# Side-chain swaps in an antibody against a Stress responsive A/B Barrel Domain

The target is a bacterial Stress responsive A/B Barrel Domain: MIRHMLLVRWKPEFPEAQRQDWLDKVRALPEKIETIRSLSVGADVLDGQRSWDHGLVADFDSLDDVRAYAVHPDHLPLIAISGPNTEAMASVDFTI

The starting antibody Fv, with its heavy chain (HC) and light chain (LC) each numbered sequentially: VH: QVQLVQSGAEVKKPGSSVKVSCKASGGSFRDSNIHWVRQAPGQGLEWMGIIFISSGFTYYNQRFKGRVTITADESTSTAYMELSSLRSEDTAVYYCARPGESPALKLTLAVWGQGTLVTVSS VL: DIVMTQTPLSLSVTPGQPASISCRSSQSLVNFFGFTLLHWYLQKPGQSPQLLIYEVSNRASGVPDRFSGSGSGTDFTLKISRVEAEDVGVYYCMQSLYVPYTFGQGTKLEIK

Computed backbone of the complex, before any changes:
Amino acid sequence: MIRHMLLVRWKPEFPEAQRQDWLDKVRALPEKIETIRSLSVGADVLDGQRSWDHGLVADFDSLDDVRAYAVHPDHLPLIAISGPNTEAMASVDFTI
Amino acid sequence: QVQLVQSGAEVKKPGSSVKVSCKASGGSFRDSNIHWVRQAPGQGLEWMGIIFISSGFTYYNQRFKGRVTITADESTSTAYMELSSLRSEDTAVYYCARPGESPALKLTLAVWGQGTLVTVSS
Amino acid sequence: DIVMTQTPLSLSVTPGQPASISCRSSQSLVNFFGFTLLHWYLQKPGQSPQLLIYEVSNRASGVPDRFSGSGSGTDFTLKISRVEAEDVGVYYCMQSLYVPYTFGQGTKLEIK
């Protein structure tokens, strides 16, 4: 099983309402993409010096399922939104 | 076999609009996305925008400043690109393109239409 | 926007000799899933572009093994081990990491 972890920092000019809409759509992805075993996404609650804006954790059975997720037709539009509007992203994928 | 067939060449006057069609056959139209790319005479390739068919979501290259509209009709498996307020520098061959069906090709432009020449002259 | 820079812009090659084309991106093309989204296209005279190499090094269906791609991060190379007459045309690199997708300027390959 593969655990995908993502941290997001938005550009300041990306409006809060649109950030929330993006998060709601990401949170709904397991309803549309059956290969997602679990997904959690949420806003940072510490607002600390090393904090990012949002975090995501998703679990998949295999790297093939991660690839299928990465290019899924319900996922790709969310990437087209986030790509130009993020200041930074970081990720790690590891076996569990 | 996935194929893209475009509408025929057009001659337009400055200030008018053009709408180019792109009919898809083979593969899943609904689960795909359609891109538009243009090429001015003797020049390179310029990406114009994308439509994700199932959601209707579009993204346009800002270089066109809202002059581009991309739409699709699932019932006919046809995508359209409309370019408004035409100028002479919009003279180009306009291509539609889409990803391949396999996961490895989903982030490529594996299938291209034959191109549509649009000539803008007074 | 991610800027793609190709060198050389023109290349004249004796048949049977190797050719090499460089492409550099203004930022890393590795996505968050570890895929490097750099692709090569060939546009033969009078034709639409065709996919040649995807994700740096994978040949598209029907592409001869004399074509190979390599590179990582921001620096990529397309090689033709033995140029044939049918290889003439313009070669483009393209990134699909983020919209807008962007192409290199093109490298025109000719036979001398």

Every structure and binding effect here is a computed prediction, not an experimental finding.

## 1. HC Y59 and LC Y98

Problem: Does swapping Y to F at HC position 59 and Y to D at LC position 98 raise binding?

Solution: It doesn't; predicted binding is flat. HC Y59 only grazes target A80 and P84, while phenylalanine, lacking the hydroxyl, settles against A80 and I81. LC 98 touches target G83 either way. Neither swap is kept.

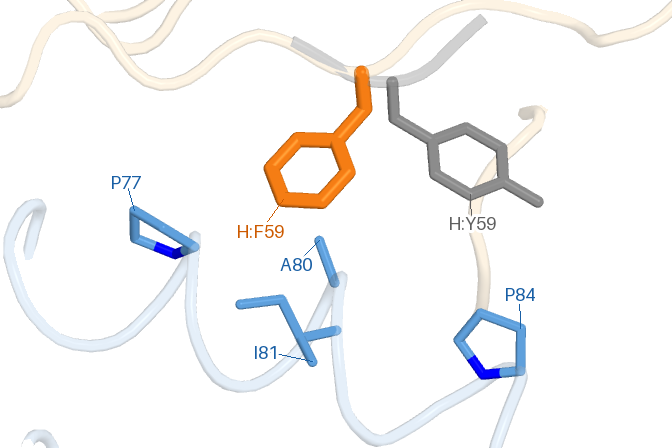
Y to F at HC position 59 near target P77, A80, I81 and P84, with the old side chain gray, the new one orange and the target blue. Each close-up shows one of several predicted models, with close polar atoms joined by dashes; the discussion ignores those that don't recur across predictions.

## 2. HC A104 and LC Y98

Problem: Would the variant with A to S at HC position 104 plus Y to H at LC position 98 bind better or worse than the start?

Solution: Neither; the prediction is about the same. HC 104 makes no lasting target contact in either form. LC H98 eases away from target G83, while HC F52 picks up target A80. We keep the starting design.

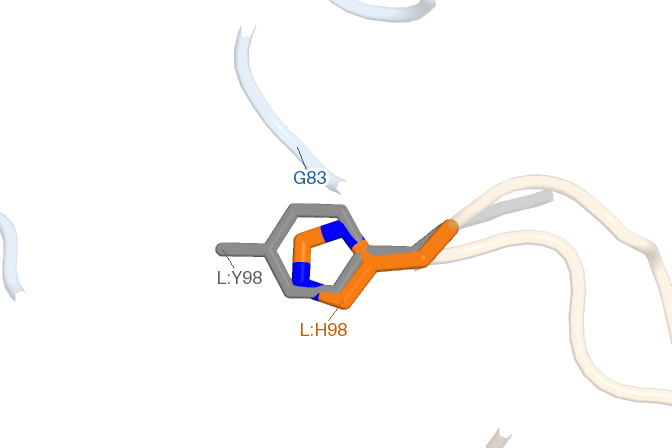
Y to H at LC position 98, beside target G83.

## 3. HC D31 and HC Y59

Problem: Will D to G at HC position 31 and Y to R at HC position 59 let the antibody engage more strongly?

Solution: No, it is predicted to bind far less strongly, and both are dropped. Beforehand, HC D31 rests on target P73 and HC Y59 skims target A80 and P84. The variant cannot be placed reliably, so contacts offer no explanation. Glycine may loosen its loop, or arginine's charge may suit the nonpolar patch poorly.

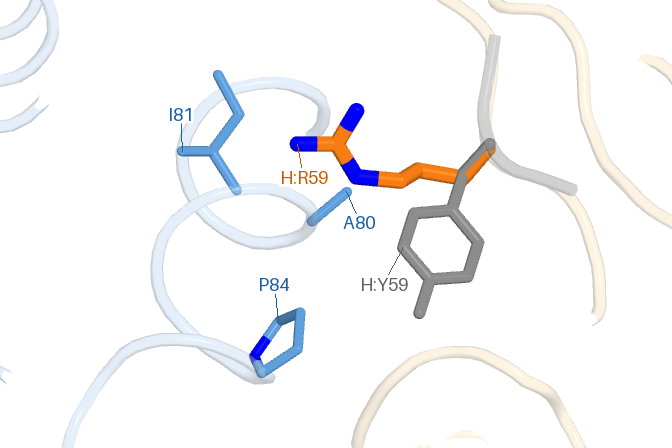
Y to R at HC position 59, overlaid on the earlier design's pose near target A80, I81 and P84.

## 4. LC Y98

Problem: Relative to the start, does Y to F at LC position 98 make a tighter or a looser binder?

Solution: Neither; modelled affinity roughly matches. Both rings lie against target G83, suggesting that the hydroxyl adds little. Tyrosine stays.

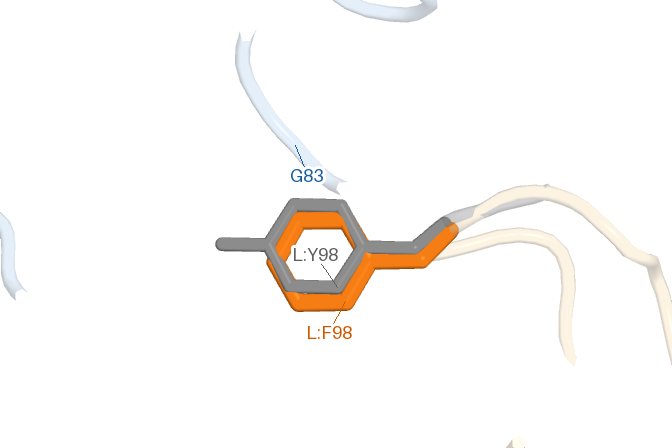
Y to F at LC position 98, beside target G83.

## 5. HC P103

Problem: Should we worry that P to I at HC position 103 might wreck binding?

Solution: No, it is predicted to enhance it. Proline hardly reaches target V71, whereas isoleucine packs against target R67 and A68. Its branched hydrocarbon probably covers more of this helix, where even arginine offers a nonpolar stem. This variant becomes the best design so far.

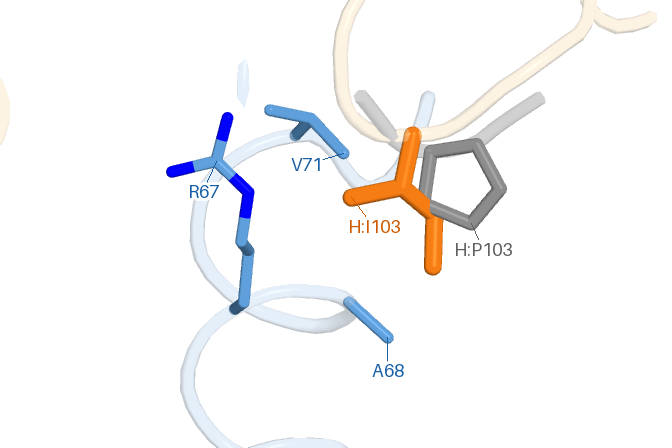
P to I at HC position 103, with target R67, A68 and V71.

## 6. LC F32

Problem: Does F to I at LC position 32 raise binding?

Solution: It does, in the prediction. Isoleucine retains the contact with target M89 and the backbone hydrogen bond to target S91, and adds target L6. A compact, branched side chain may fit these strands better than a flat ring. Although HC I103 loses target R67, the swap carries forward.

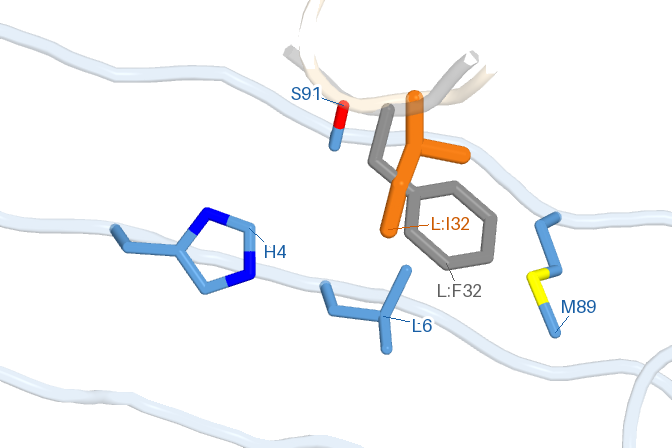
F to I at LC position 32, with target H4, L6, M89 and S91.

## 7. HC L107

Problem: Would the variant with L to H at HC position 107 bind better or worse than the best design so far?

Solution: Worse, as modelled. Leucine spans target V71 and L76; histidine holds only V71, and LC F35 loses target A70. A polar ring seems a poor partner for these hydrophobic side chains, so leucine stays.

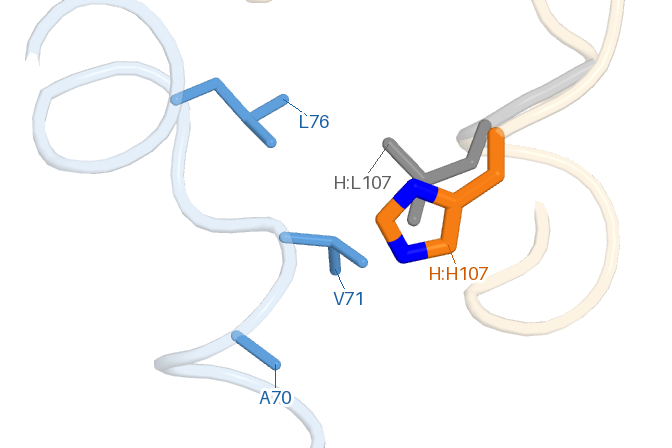
L to H at HC position 107, with target A70, V71 and L76.

## 8. HC F52

Problem: Will F to M at HC position 52 strengthen the hold on the target?

Solution: No, the predicted hold is far weaker. Phenylalanine covers target L76, P77 and A80; methionine trades A80 for P73. HC F57, Y59 and I103 also lose target I81, P84 and V71, respectively, so the rigid ring may help seat the wider interface. Target R67 gains packing from HC I103 and a salt bridge from LC E55, apparently too little to compensate. We keep phenylalanine.

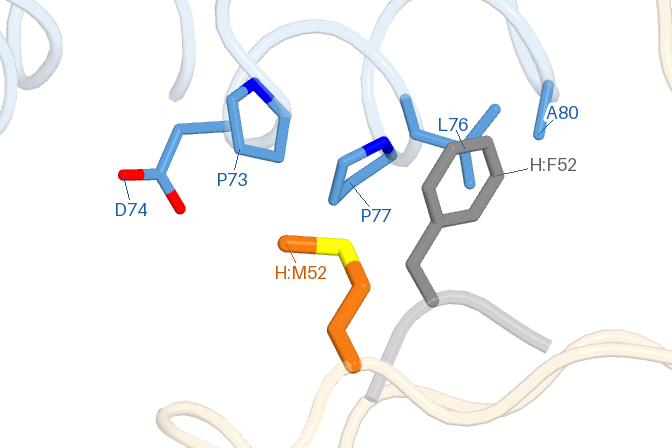
F to M at HC position 52, with target P73, L76, P77 and A80.

## 9. HC S32

Problem: Against the best design so far, does S to T at HC position 32 give tighter or looser binding?

Solution: Neither; computed affinity is about level. Neither residue steadily touches the target, so the extra methyl probably has nothing to grip. LC F35 loses target A70 at no evident cost. Serine remains.

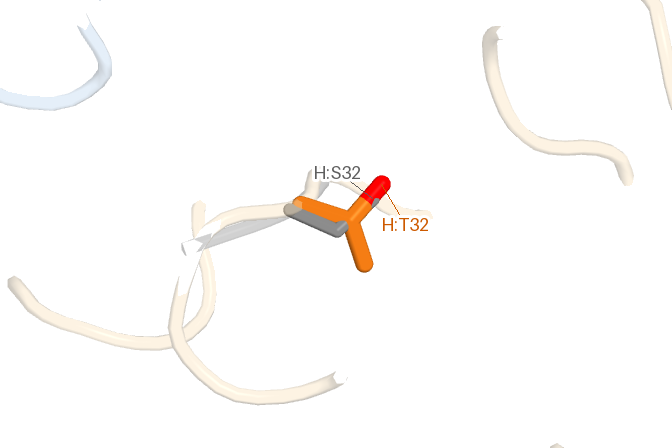
S to T at HC position 32, with no target residue close enough to draw.

## 10. LC T36 and LC Y98

Problem: Is there reason to fear that T to K at LC position 36 and Y to L at LC position 98 will spoil binding?

Solution: No, predicted binding improves, and both swaps join the best design so far. LC 36 has no stable target contact before or after, and leucine takes over tyrosine's place on target G83. Elsewhere, HC I103 regains target R67 and HC Y59 loses its packing against target P84. These contacts don't clearly explain the gain, and neither swap can be credited alone.

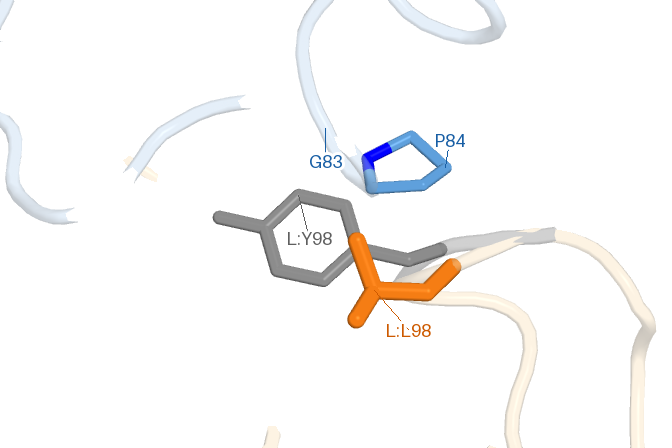
Y to L at LC position 98, with target G83 and P84.

## 11. HC F57

Problem: Does F to Y at HC position 57 increase binding?

Solution: It doesn't; modelled binding is flat. Tyrosine keeps target P77 and adds packing and a hydrogen bond with target K25, but gives up target I81, while HC I103 loses target R67. The gains and losses may cancel. Phenylalanine stays.

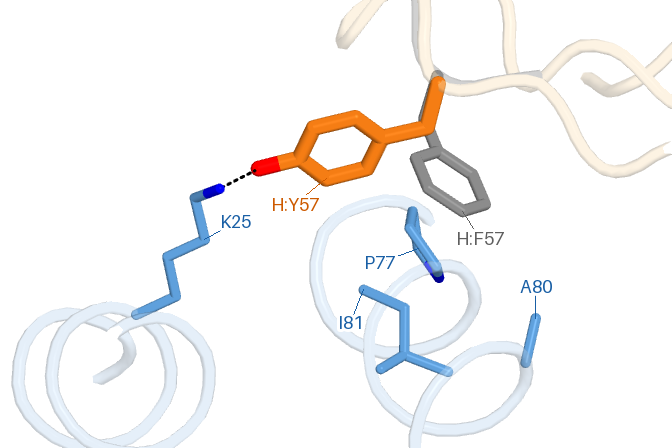
F to Y at HC position 57, with target K25, P77, A80 and I81.

## 12. HC D31

Problem: Would the variant with D to N at HC position 31 bind the target better or worse than the best design so far?

Solution: Neither; it is expected to bind about as well. These similarly shaped residues both lean on target P73, which suggests that the negative charge is dispensable. The swap is not adopted.

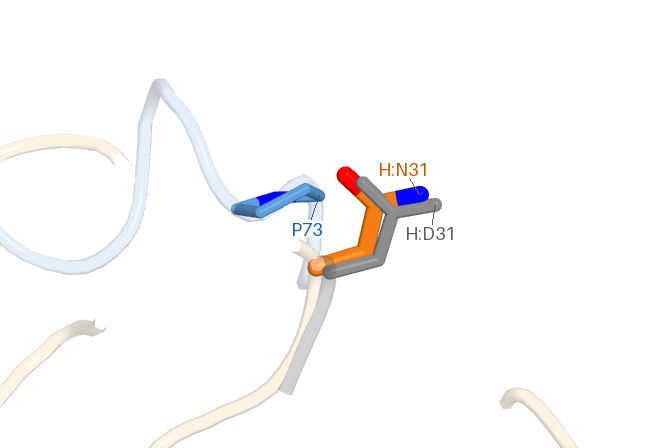
D to N at HC position 31, beside target P73.

## 13. LC F33

Problem: Will F to T at LC position 33 let the antibody engage the target more strongly?

Solution: No, less strongly, by prediction. The ring nestles among target H4, V66, Y69, A70 and H75, whereas threonine reaches only A70, probably leaving the pocket underfilled. HC Y59 gains target P84, but HC I103 loses target R67 and LC F35 loses target A70. We retain the ring.

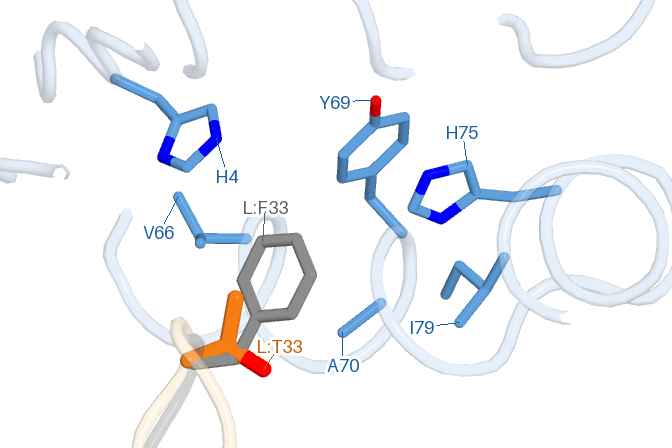
F to T at LC position 33, among target H4, V66, Y69, A70 and H75.

## 14. LC F33

Problem: Relative to the best design so far, is the variant with F to Q at LC position 33 tighter or looser?

Solution: Far looser, as computed. Of the ring's partners, glutamine keeps only target A70, which LC F35 again loses. Though longer than threonine, it recovers no packing, and its polar amide may be costly to bury. It is set aside.

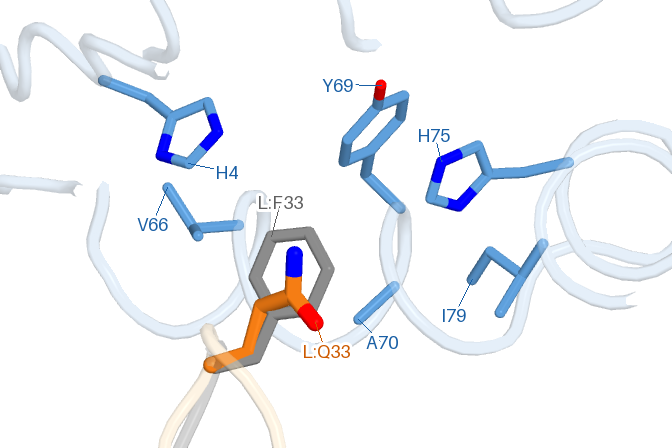
F to Q at LC position 33, among target H4, V66, Y69, A70 and H75.

## 15. HC S55

Problem: Should we worry about S to W at HC position 55?

Solution: No, it seems to leave predicted binding alone. Serine just brushes target P77; tryptophan lies across target K25, P77 and L78 and hydrogen bonds to target D74. The contacts don't explain why this larger footprint earns nothing. Serine stays.

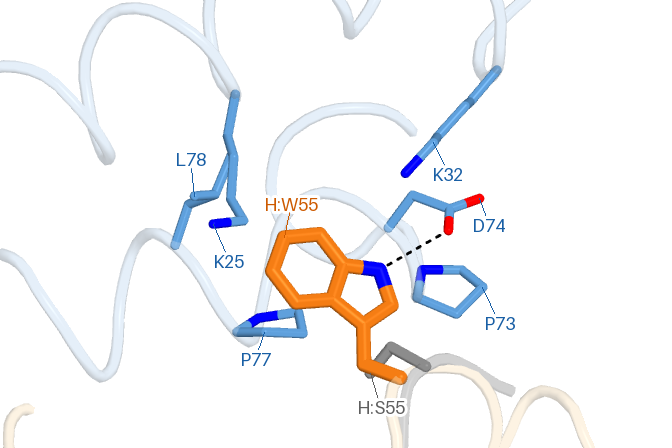
S to W at HC position 55, with target K25, D74, P77 and L78.

## 16. HC Y59

Problem: Does Y to M at HC position 59 raise binding?

Solution: It doesn't; computed binding holds steady. A glancing touch on target P84 gives way to packing against target A80, but LC V99 loses that same alanine and LC F35 loses target R67. Contact appears merely redistributed, and we keep tyrosine.

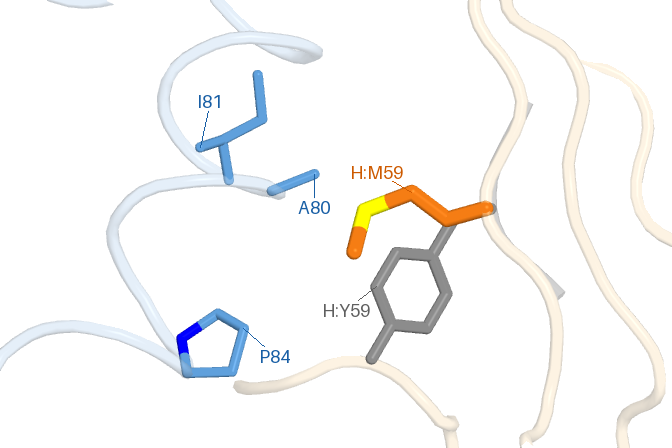
Y to M at HC position 59, with target A80, I81 and P84.

## 17. HC S54

Problem: Would S to M at HC position 54 give a better or a worse binder?

Solution: Neither; predicted affinity is much the same. Serine scarcely meets target D74, while methionine reaches target P73. Ordering such a flexible side chain may cost what the contact earns. The swap is left out.

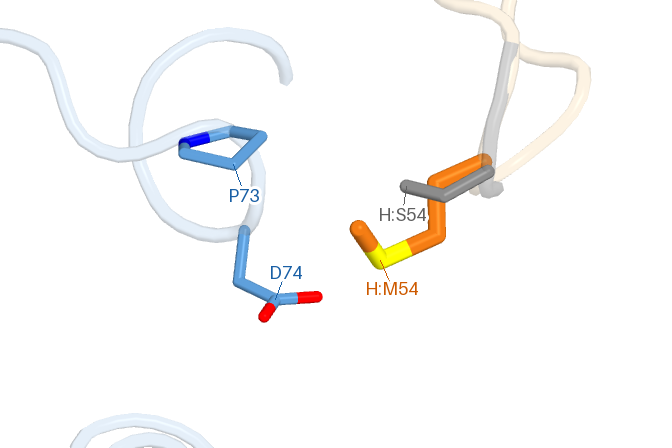
S to M at HC position 54, with target P73 and D74.

## 18. HC L107 and LC F33

Problem: Will L to F at HC position 107 with F to V at LC position 33 make the antibody engage more strongly?

Solution: No, modelled binding is far weaker, and both are discarded. HC F107 preserves the contacts with target V71 and L76, but LC V33 holds only target V66 and A70, giving up H4, Y69 and H75. HC Y59 gains target P84, while HC I103 loses target R67 and LC F35 loses target A70. The missing LC ring is a likely cause, though neither swap is tested alone.

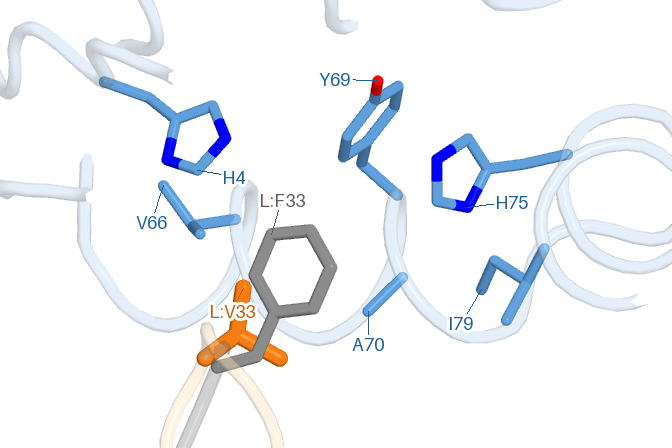
F to V at LC position 33, among target H4, V66, Y69, A70 and H75.

## What this target wants

The best design overall is variant 10, predicted to bind far better than the start: VH: QVQLVQSGAEVKKPGSSVKVSCKASGGSFRDSNIHWVRQAPGQGLEWMGIIFISSGFTYYNQRFKGRVTITADESTSTAYMELSSLRSEDTAVYYCARPGESIALKLTLAVWGQGTLVTVSS VL: DIVMTQTPLSLSVTPGQPASISCRSSQSLVNIFGFKLLHWYLQKPGQSPQLLIYEVSNRASGVPDRFSGSGSGTDFTLKISRVEAEDVGVYYCMQSLLVPYTFGQGTKLEIK

It carries P to I at HC position 103, F to I at LC position 32, T to K at LC position 36 and Y to L at LC position 98.

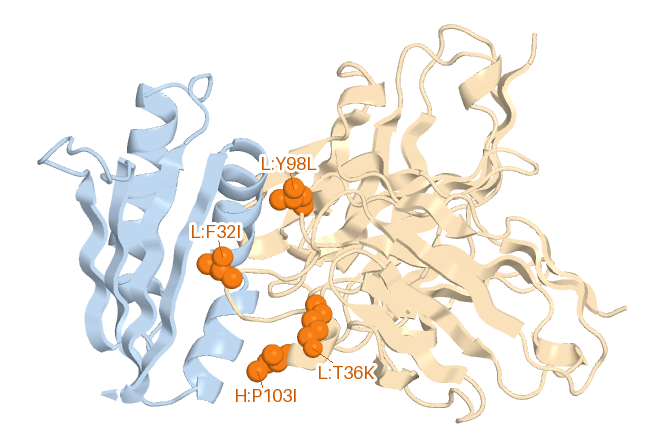
The final complex, with the target pale blue, the antibody pale orange and the side chains that differ from the start as orange spheres.

The predictions favor well-fitted nonpolar side chains along the target's helical surface. They call for phenylalanine at LC 33, among target H4, V66, Y69, A70 and H75, and at HC 52, over target L76, P77 and A80. They favor branched aliphatic residues nearby: HC L107 on target V71 and L76, HC I103 on target R67, A68 and V71, and LC I32 against the strand bearing target L6. LC L98, on target G83, is supported only as a pair with LC K36.

HC D31, F57 and K106 and LC F35 and V99 complete the interface. New contacts from HC 54, 55, 57 or 59 bring no predicted gain in these variants. The predictions argue against smaller or polar residues at LC 33, methionine at HC 52, histidine at HC 107, and glycine at HC 31 combined with arginine at HC 59.